# Sequence changes in an antibody Fv modelled against a Planococcus transposase InsH domain protein

The target was the transposase InsH N-terminal domain-containing protein from Planococcus.

Target sequence: MTVNHGGRLQPAYFKSYLTLIMSSRECSLDCAKEYTINTFFRGNPELYGRESSNSFKEAVNSMRG

Starting Fv, with heavy chain (HC) and light chain (LC) each numbered sequentially: VH: EVQLQQSGAELVRPGASVKLSCTASGFTNPYYLMHWVKQRPEQGLEWIGRIFPLLGSTRYAPKFQDKATITADTSSNTAYLQLSSLTSEDTAVYYCTRQDLLVNSAMDYWGQGTTLTVSS VL: DIQMTQTTSSLSASLGDRVTISCRASQDISNYLNWYQQKPDGTVKLLIYYASRLQSGVPSRFSGSGSGTDYSLTISNLEQEDIATYFCQQSLSSPRTFGGGTKVEIK

Predicted structure:
């Protein structure tokens, strides 16, 4: 999957990504969040810019309710 | 309150198939796994597999890959365990149990268990 | 597969005793260790998750400890209702695996 630097990744993208991580690892949302930071963001949540970082945070918050 | 209600006891013949059910109530979010666990007195507890109803995806222990089929009907909040080609080794109590993916990796609520007896 | 071993299959203790149940994993499970209680009637409930975290609604006399491969469940003040079989389970990797159980009886 190619990251679109001209437009930010949407919260729905990260929601789907986190859901797949929870499914594959059978781990909690907090576990999936940490895994995503370490692998997708290579340890830096702002690696792909503030807009993508905010979309990720928004996705996590929306899944918690 | 979260509750898991399992179907009643089954008595079946070797070689047949059986489909056990587990109906959920009180769930507040779609981010959960439904697990199935087998218990025989001499073998303890064995994890069979689980379904993620939101995605429809399943995973099985290798021992049960060719024995068990787990499905779900989201409209009735019911998960199913189908066991095929039954033998005496399948005589056990079968539990369904939930994992709330928003909370942790543990199985926080358990059904009451369904006794399956395979007898010639 | 990660093997979980509870070397004590049954134990007897007096009301009010401190009881400790051990569980060993065949490899490091990074605190992905849960404890379950099964009553004689077959009822199962979660006691402890992530090695040491108390599940909501579980009496505070239950506690969990350990790390790596060695874990334990402690009942600080044994009560009549604690007559049950206790199982550990690893939830680090598939397939999930359980210890053989430790039956607790009141003498």
């Amino acid at each position: 999957m190619t990251v679109n630097h001209g437009g930010r990744l949407q919260p729905a993208y990260f929601k789907s990504y986190l859901t797949l991580i929870m499914s594959s690892r059978e781990c909690s949302l907090d576990c999936a969040k940490e895994y995503t930071i370490n692998t997708f963001f290579r340890g830096n949540p702002e690696l792909y810019g503030r807009e993508s970082s905010n979309s990720f945070k928004e996705a996590v918050n929306s899944m918690r309710g | 309150e979260v509750q898991l209600q399992q179907s009643g006891a089954e008595l079946v013949r070797p070689g047949a198939s059986v489909k056990l059910s587990c109906t959920a109530s009180g769930f507040t979010n779609p981010y959960y796994l439904m697990h199935w666990v087998k218990q025989r007195p001499e073998q303890g507890l064995e994890w069979i597999g689980r379904i993620f109803p939101l995605l429809g995806s399943t995973r099985y222990a290798p021992k049960f890959q060719d024995k068990a089929t787990i499905t779900a009907d989201t409209s009735s909040n019911t998960a199913y365990l189908q066991l095929s080609s039954l033998t005496s080794e399948d005589t056990a109590v079968y539990y369904c149990t939930r994992q709330d993916l928003l909370v942790n990796s543990a199985m926080d609520y358990w059904g009451q268990g369904t006794t399956l007896t395979v007898s010639s | 597969d990660i093997q979980m071993t509870q070397t004590t299959s049954s134990l007897s203790a007096s009301l009010g005793d401190r009881v400790t149940i051990s569980c060993r994993a065949s490899q490091d499970i990074s605190n992905y260790l849960n404890w379950y209680q099964q009553k004689p009637d077959g009822t199962v409930k979660l006691l402890i998750y992530y090695a040491s975290r108390l599940q909501s609604g579980v009496p505070s006399r239950f506690s969990g400890s350990g790390s790596g491969t060695d874990y334990s469940l402690t009942i600080s003040n044994l009560e009549q209702e604690d007559i049950a079989t206790y199982f550990c389970q690893q939830s680090l990797s598939s397939p999930r695996t359980f210890g053989g159980g430790t039956k607790v009886e009141i003498k």

All structures and binding outcomes described here are computational predictions, and none comes from an assay.

Candidate 1 carried HC L33M/LC S94N. HC L33, in CDR-H1, had packed against target E26, while LC S94, in CDR-L3, had no steady contact. Predicted binding after these changes was stronger, and the pair entered the baseline. HC M33 kept the packing, and LC N94 both packed against E26 and hydrogen-bonded to it, suggesting that the longer amide side chain reached where serine could not. HC L55 gained target L20, although E26 lost its HC R50 packing, HC Q99 hydrogen bond and LC R96 salt bridge.

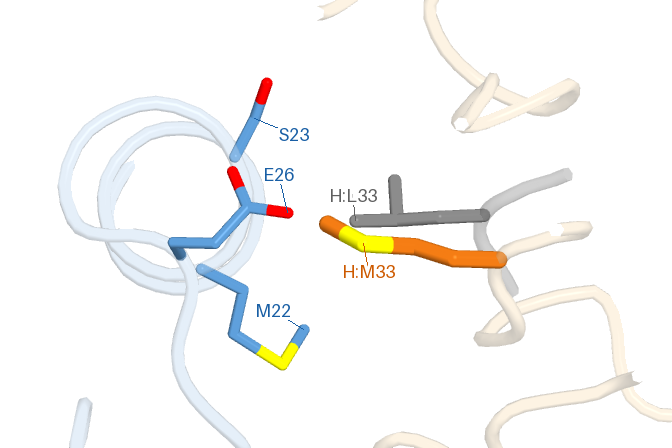
HC L33M near target M22, S23 and E26, with the old side chain gray, the new one orange and target residues blue. Each close-up shows one of several predicted models, with close polar atoms joined by dashes; the text counts only contacts that most of the models share.

Candidate 2 carried HC F52D/LC R96Y. HC F52, in CDR-H2, had packed against target helix residues T19 and S23, and LC R96 only grazed E26. As a result of the pair, much predicted affinity was lost. No reliable pose emerged. Replacing an aromatic ring with a carboxylate probably removed useful packing, though losing a positive charge near E26 may also have mattered.

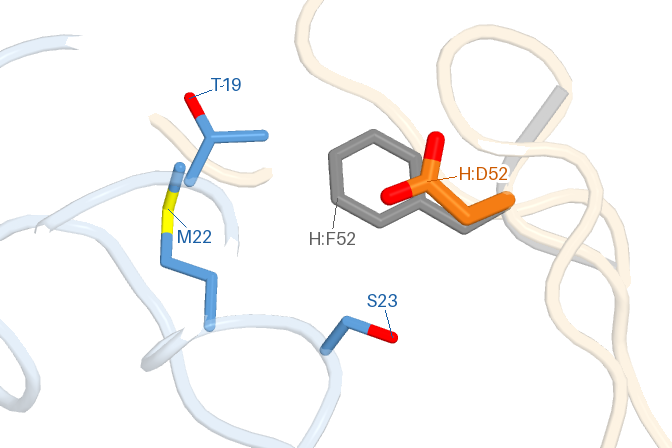
HC F52D laid onto the baseline pose, with target T19, M22 and S23.

Candidate 3 carried HC L54F/S57G, both in CDR-H2. L54 had brushed target T19, and S57 had hydrogen-bonded to target S23. When these changes were introduced into the baseline, modelled binding declined sharply. The complex could not be placed with confidence. Glycine lacks the hydroxyl for that bond, and the larger phenylalanine may have disturbed the loop.

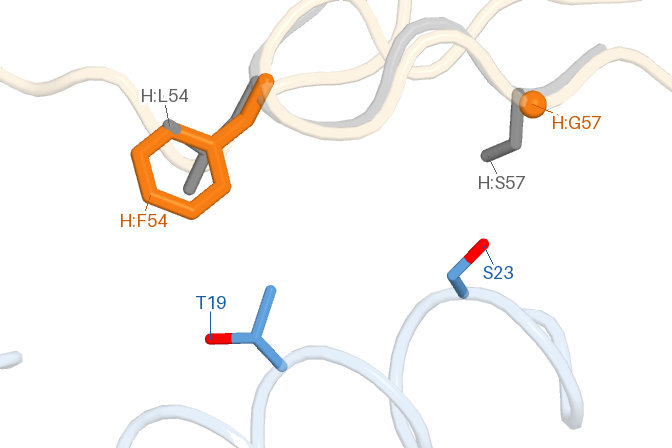
HC L54F/S57G beside target T19 and S23.

Candidate 4 examined HC L55E/R59L, also in CDR-H2. L55 had packed against target T19 and L20, while R59 lay at the fringe of target S23, S24 and E26. Predicted binding was greatly diminished. No dependable pose was obtained. A carboxylate would plausibly suit the T19/L20 surface poorly, and the second change removed a positive charge near E26.

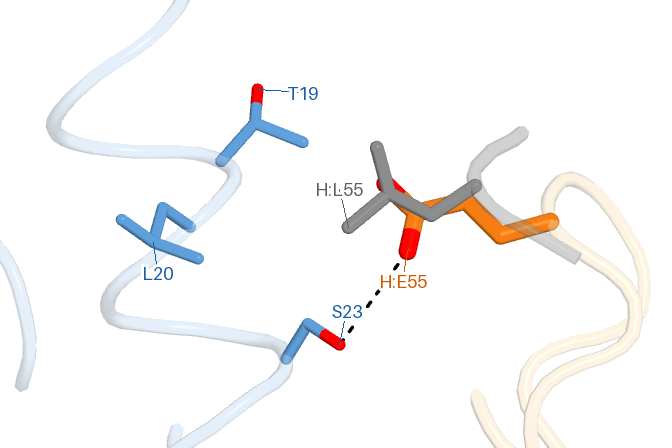
HC L55E beside target T19, L20 and S23.

Candidate 5 carried HC L102R/N104G, in CDR-H3. L102 had packed against target L29 and M63, and N104 barely reached target S28. Computed binding after these changes was stronger, and both joined the baseline. HC R102 packed against target M63 and R64 and hydrogen-bonded to the R64 backbone. HC G104 remained marginal, and HC M33 stopped packing against E26. Arginine's long stem and polar tip may suit the target's C-terminal end, but glycine could also have helped by relaxing the loop.

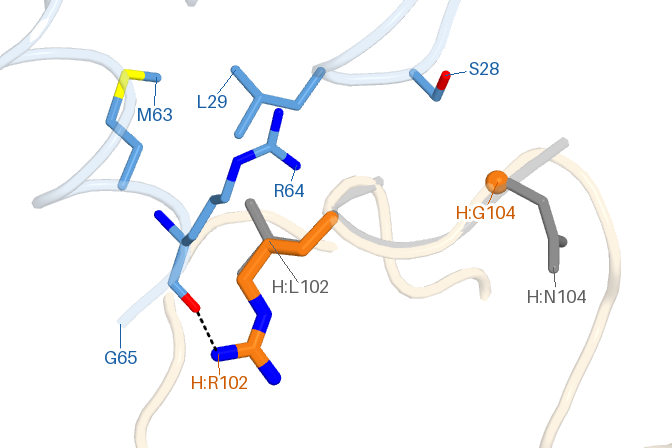
HC L102R/N104G with target S28, L29, M63, R64 and G65.

Candidate 6 carried HC S57T/R102L. S57 had bonded to target S23, and R102 had engaged target M63 and R64. As a result of the pair, predicted affinity was neither appreciably gained nor lost, and the baseline was kept. HC T57 preserved the hydrogen bond, and HC L102 packed against target L29 and R64. HC Y31 gained target M22, while HC R59 gained a bond to the S24 backbone and a salt bridge with E26. Arginine at HC 102 therefore appeared dispensable in this combination.

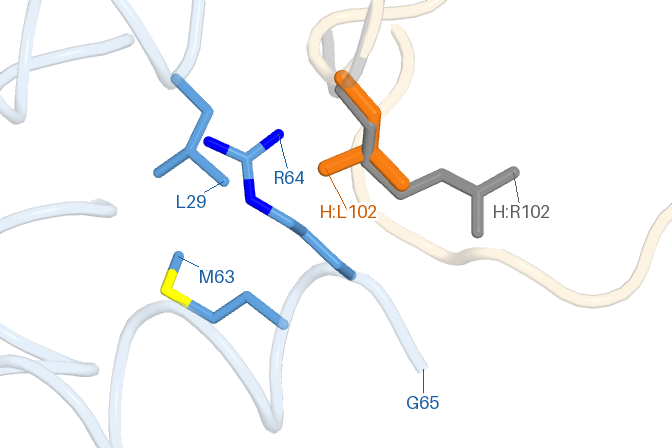
HC R102L with target L29, M63, R64 and G65.

Candidate 7 carried HC N29Y/L101W. HC N29, in CDR-H1, had skimmed target M63. HC L101, in CDR-H3, had packed against target M22 and formed a backbone-to-backbone hydrogen bond with target L29. When the pair was introduced, predicted binding fell steeply. The pose was unresolved. Tryptophan may have been too bulky for the close approach that bond requires, although the tyrosine could have contributed.

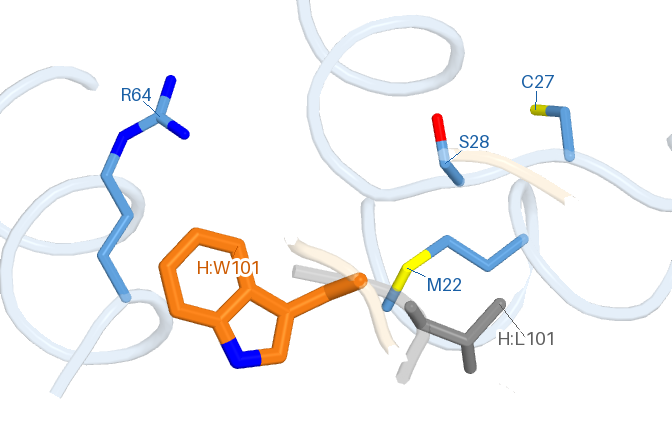
HC L101W laid onto the baseline pose, with target M22, C27, S28 and R64.

Candidate 8 examined HC F52L/L55D. F52 had covered target T19, M22 and S23, and L55 had covered T19 and L20. Modelled binding was strongly diminished. HC L52 packed only against S23, and HC D55 hydrogen-bonded to S23 while HC S57 ceased to. HC R59 gained a bond to the target S24 backbone. The new polar contacts apparently could not replace the packing lost along the helix.

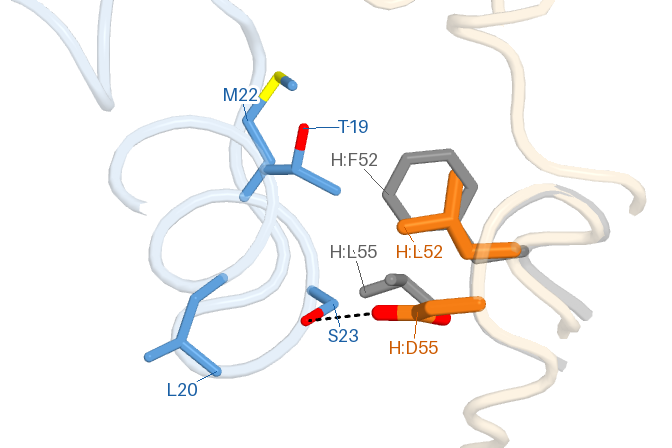
HC F52L/L55D with target T19, L20, M22 and S23.

Candidate 9 carried HC F52Y/LC N94S. HC F52 had packed against target T19, M22 and S23, and LC N94 had bonded to and packed against E26. Predicted binding after these changes was much weaker. HC Y52 kept T19 and S23 but lost M22, and LC S94 again made no steady contact. HC R59 picked up the target S24 backbone and an E26 salt bridge. The added hydroxyl, the missing amide or both could have been responsible.

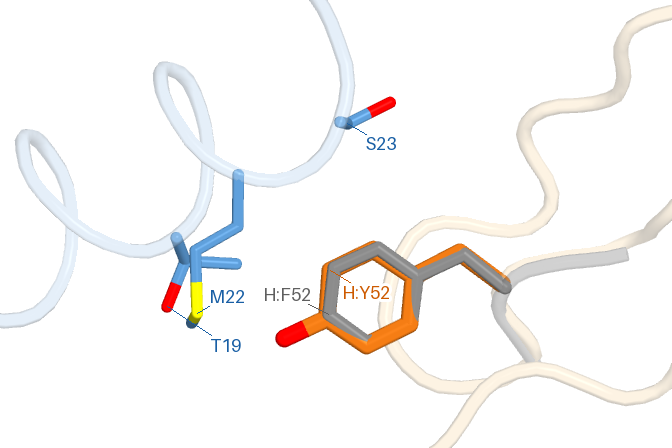
HC F52Y with target T19, M22 and S23.

Candidate 10 carried HC Y31K/R59G. Y31, in CDR-H1, had packed against target M63, and R59 had lightly touched target S23, S24 and E26. As a result, a large share of computed affinity was lost. No convincing pose was found. Lysine is probably a poor substitute for a ring against methionine, and glycine removed the option of pairing with E26.

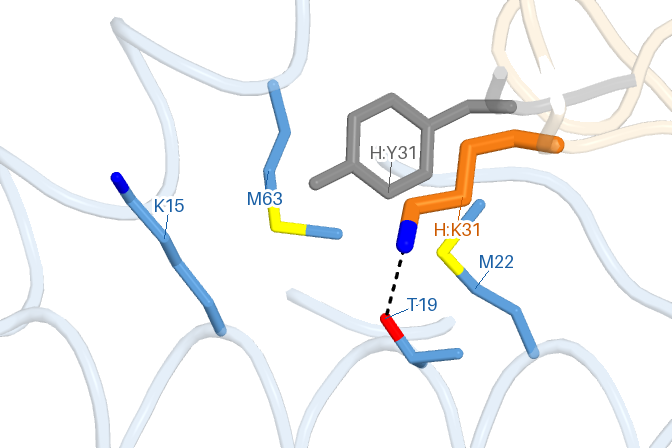
HC Y31K with target K15, T19, M22 and M63.

Candidate 11 carried HC L54G/R59W. Both old residues had been peripheral, L54 at target T19 and R59 at target S23, S24 and E26. When the pair was introduced, predicted binding declined markedly. HC G54 had no steady contact, and HC W59 only grazed E26. These small contact differences did not explain the size of the drop, which may have reflected loop shape or lost charge.

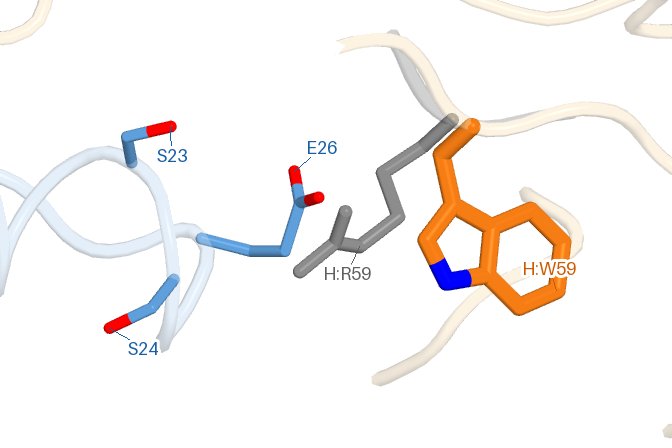
HC R59W with target S23, S24 and E26.

Candidate 12 examined HC R50H/LC N94L. HC R50, in CDR-H2, had bonded to the target S23 backbone and formed a salt bridge with E26, which LC N94 also hydrogen-bonded. Predicted binding was greatly reduced. HC H50 scarcely reached E26, and LC L94 packed against it without bonding. HC Y31 gained target M22 and HC R59 bridged to E26, but the glutamate had lost two polar partners, the likely cause.

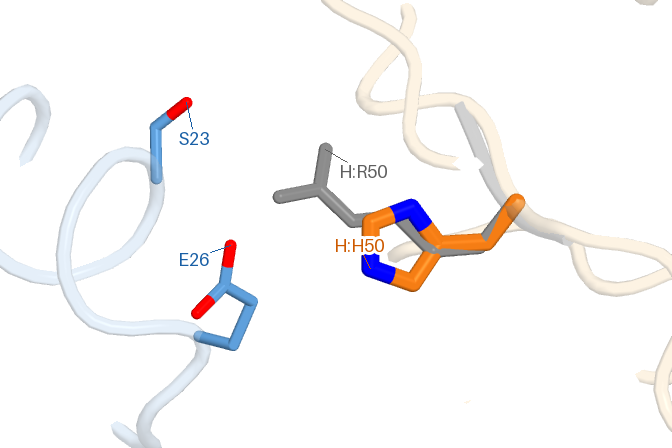
HC R50H with target S23 and E26.

Candidate 13 carried HC L101S/LC N94Y. HC L101 had engaged target M22 and the L29 backbone, and LC N94 had engaged E26. Modelled binding after these changes was far weaker. The pose remained uncertain. Serine offers little nonpolar surface to M22, and tyrosine may have been too large for the space beside E26.

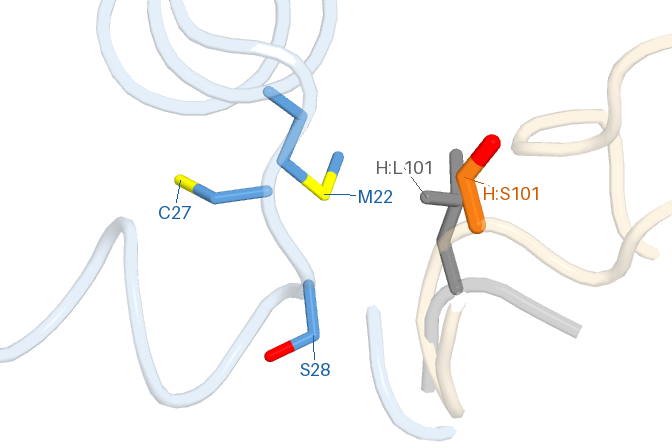
HC L101S with target M22, C27 and S28.

Candidate 14 carried HC F52G/G104S. F52 had rested on target T19, M22 and S23, whereas G104 hardly touched target S28. As a result of the pair, predicted affinity was lost to a large degree. No reliable complex was modelled. Removing the ring was the more obvious explanation, but an effect of serine on CDR-H3 could not be excluded.

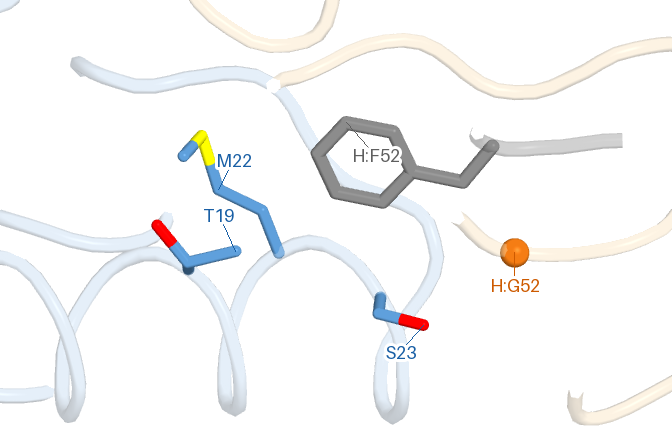
HC F52G with target T19, M22 and S23.

Candidate 15 carried HC Y31T/L55F. Y31 had packed against target M63, and L55 against target T19 and L20. When the pair was introduced, computed binding declined sharply. No pose could be trusted. Threonine may have been too short to reach M63, and phenylalanine, though nonpolar, may have fitted the helix less well than leucine.

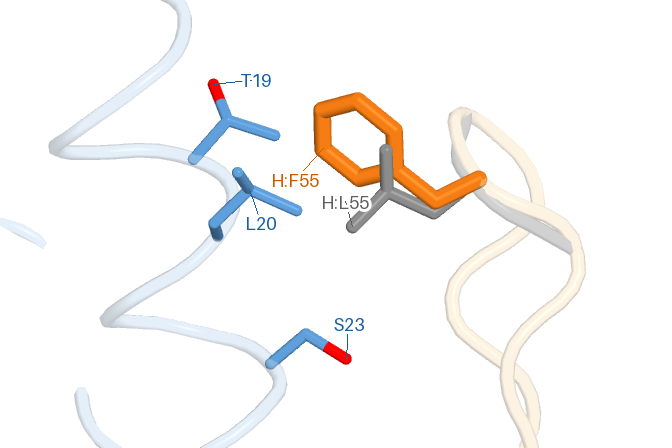
HC L55F laid onto the baseline pose, with target T19, L20 and S23.

Candidate 16 examined HC N29D/Y31F. N29 had brushed target M63, and Y31 had packed against it. Predicted binding was greatly diminished. HC D29 stayed marginal, and HC F31 packed against target M22 and M63. HC R59 gained bonds to the target S23 and S24 backbones and a salt bridge with E26. The contacts did not account for the loss, although the new charge or missing hydroxyl may have been unfavorable.

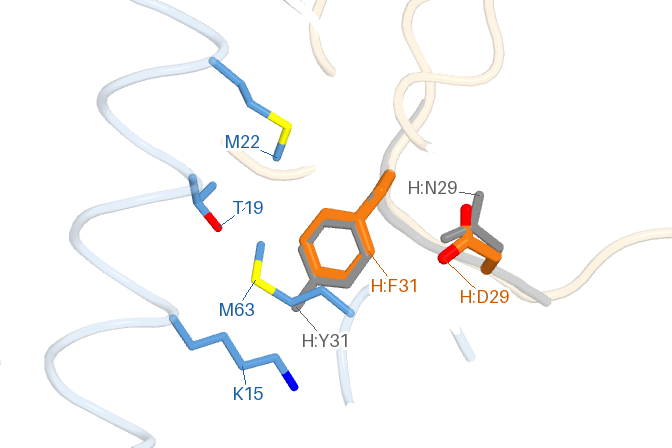
HC N29D/Y31F with target K15, T19, M22 and M63.

The best design overall was candidate 5, which carried HC L33M/L102R/N104G and LC S94N. It had a confidently modelled interface and was predicted to bind far better than the starting Fv.

Final sequence: VH: EVQLQQSGAELVRPGASVKLSCTASGFTNPYYMMHWVKQRPEQGLEWIGRIFPLLGSTRYAPKFQDKATITADTSSNTAYLQLSSLTSEDTAVYYCTRQDLRVGSAMDYWGQGTTLTVSS VL: DIQMTQTTSSLSASLGDRVTISCRASQDISNYLNWYQQKPDGTVKLLIYYASRLQSGVPSRFSGSGSGTDYSLTISNLEQEDIATYFCQQSLSNPRTFGGGTKVEIK

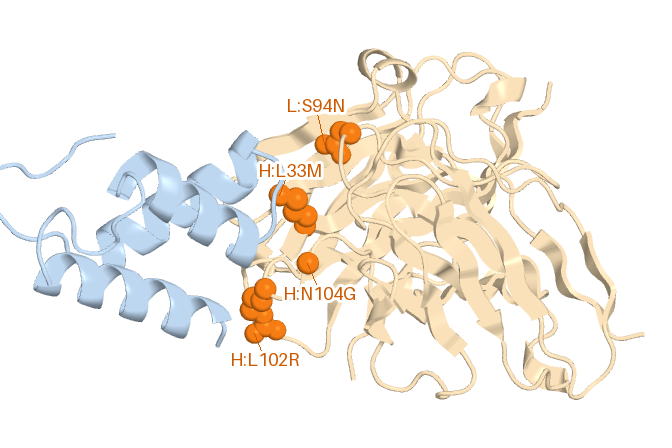
The final complex, with the target pale blue, the binder pale orange and side chains that differ from the start as orange spheres.

Because every candidate paired two changes, the preferences at single positions remain inferences. The predictions favored nonpolar side chains of matching shape on the target helix: HC F52 over T19, M22 and S23, HC L55 over T19 and L20, and HC L101 against M22, with its backbone bonded to target L29. They also favored polar partners for target E26, namely HC R50 and LC N94, and a small hydroxyl side chain, serine or threonine, at HC 57 for target S23. Near the target's C-terminus, they favored HC Y31 on M63 and arginine or leucine at HC 102, alongside HC G104.

The predictions argued against acidic residues at HC 52 or 55, resizing HC F52, L55 or L101, and stripping polar partners from target E26. Every candidate that replaced HC N29, L54 or R59 also fared much worse, so lightly contacting positions could not be assumed free to vary.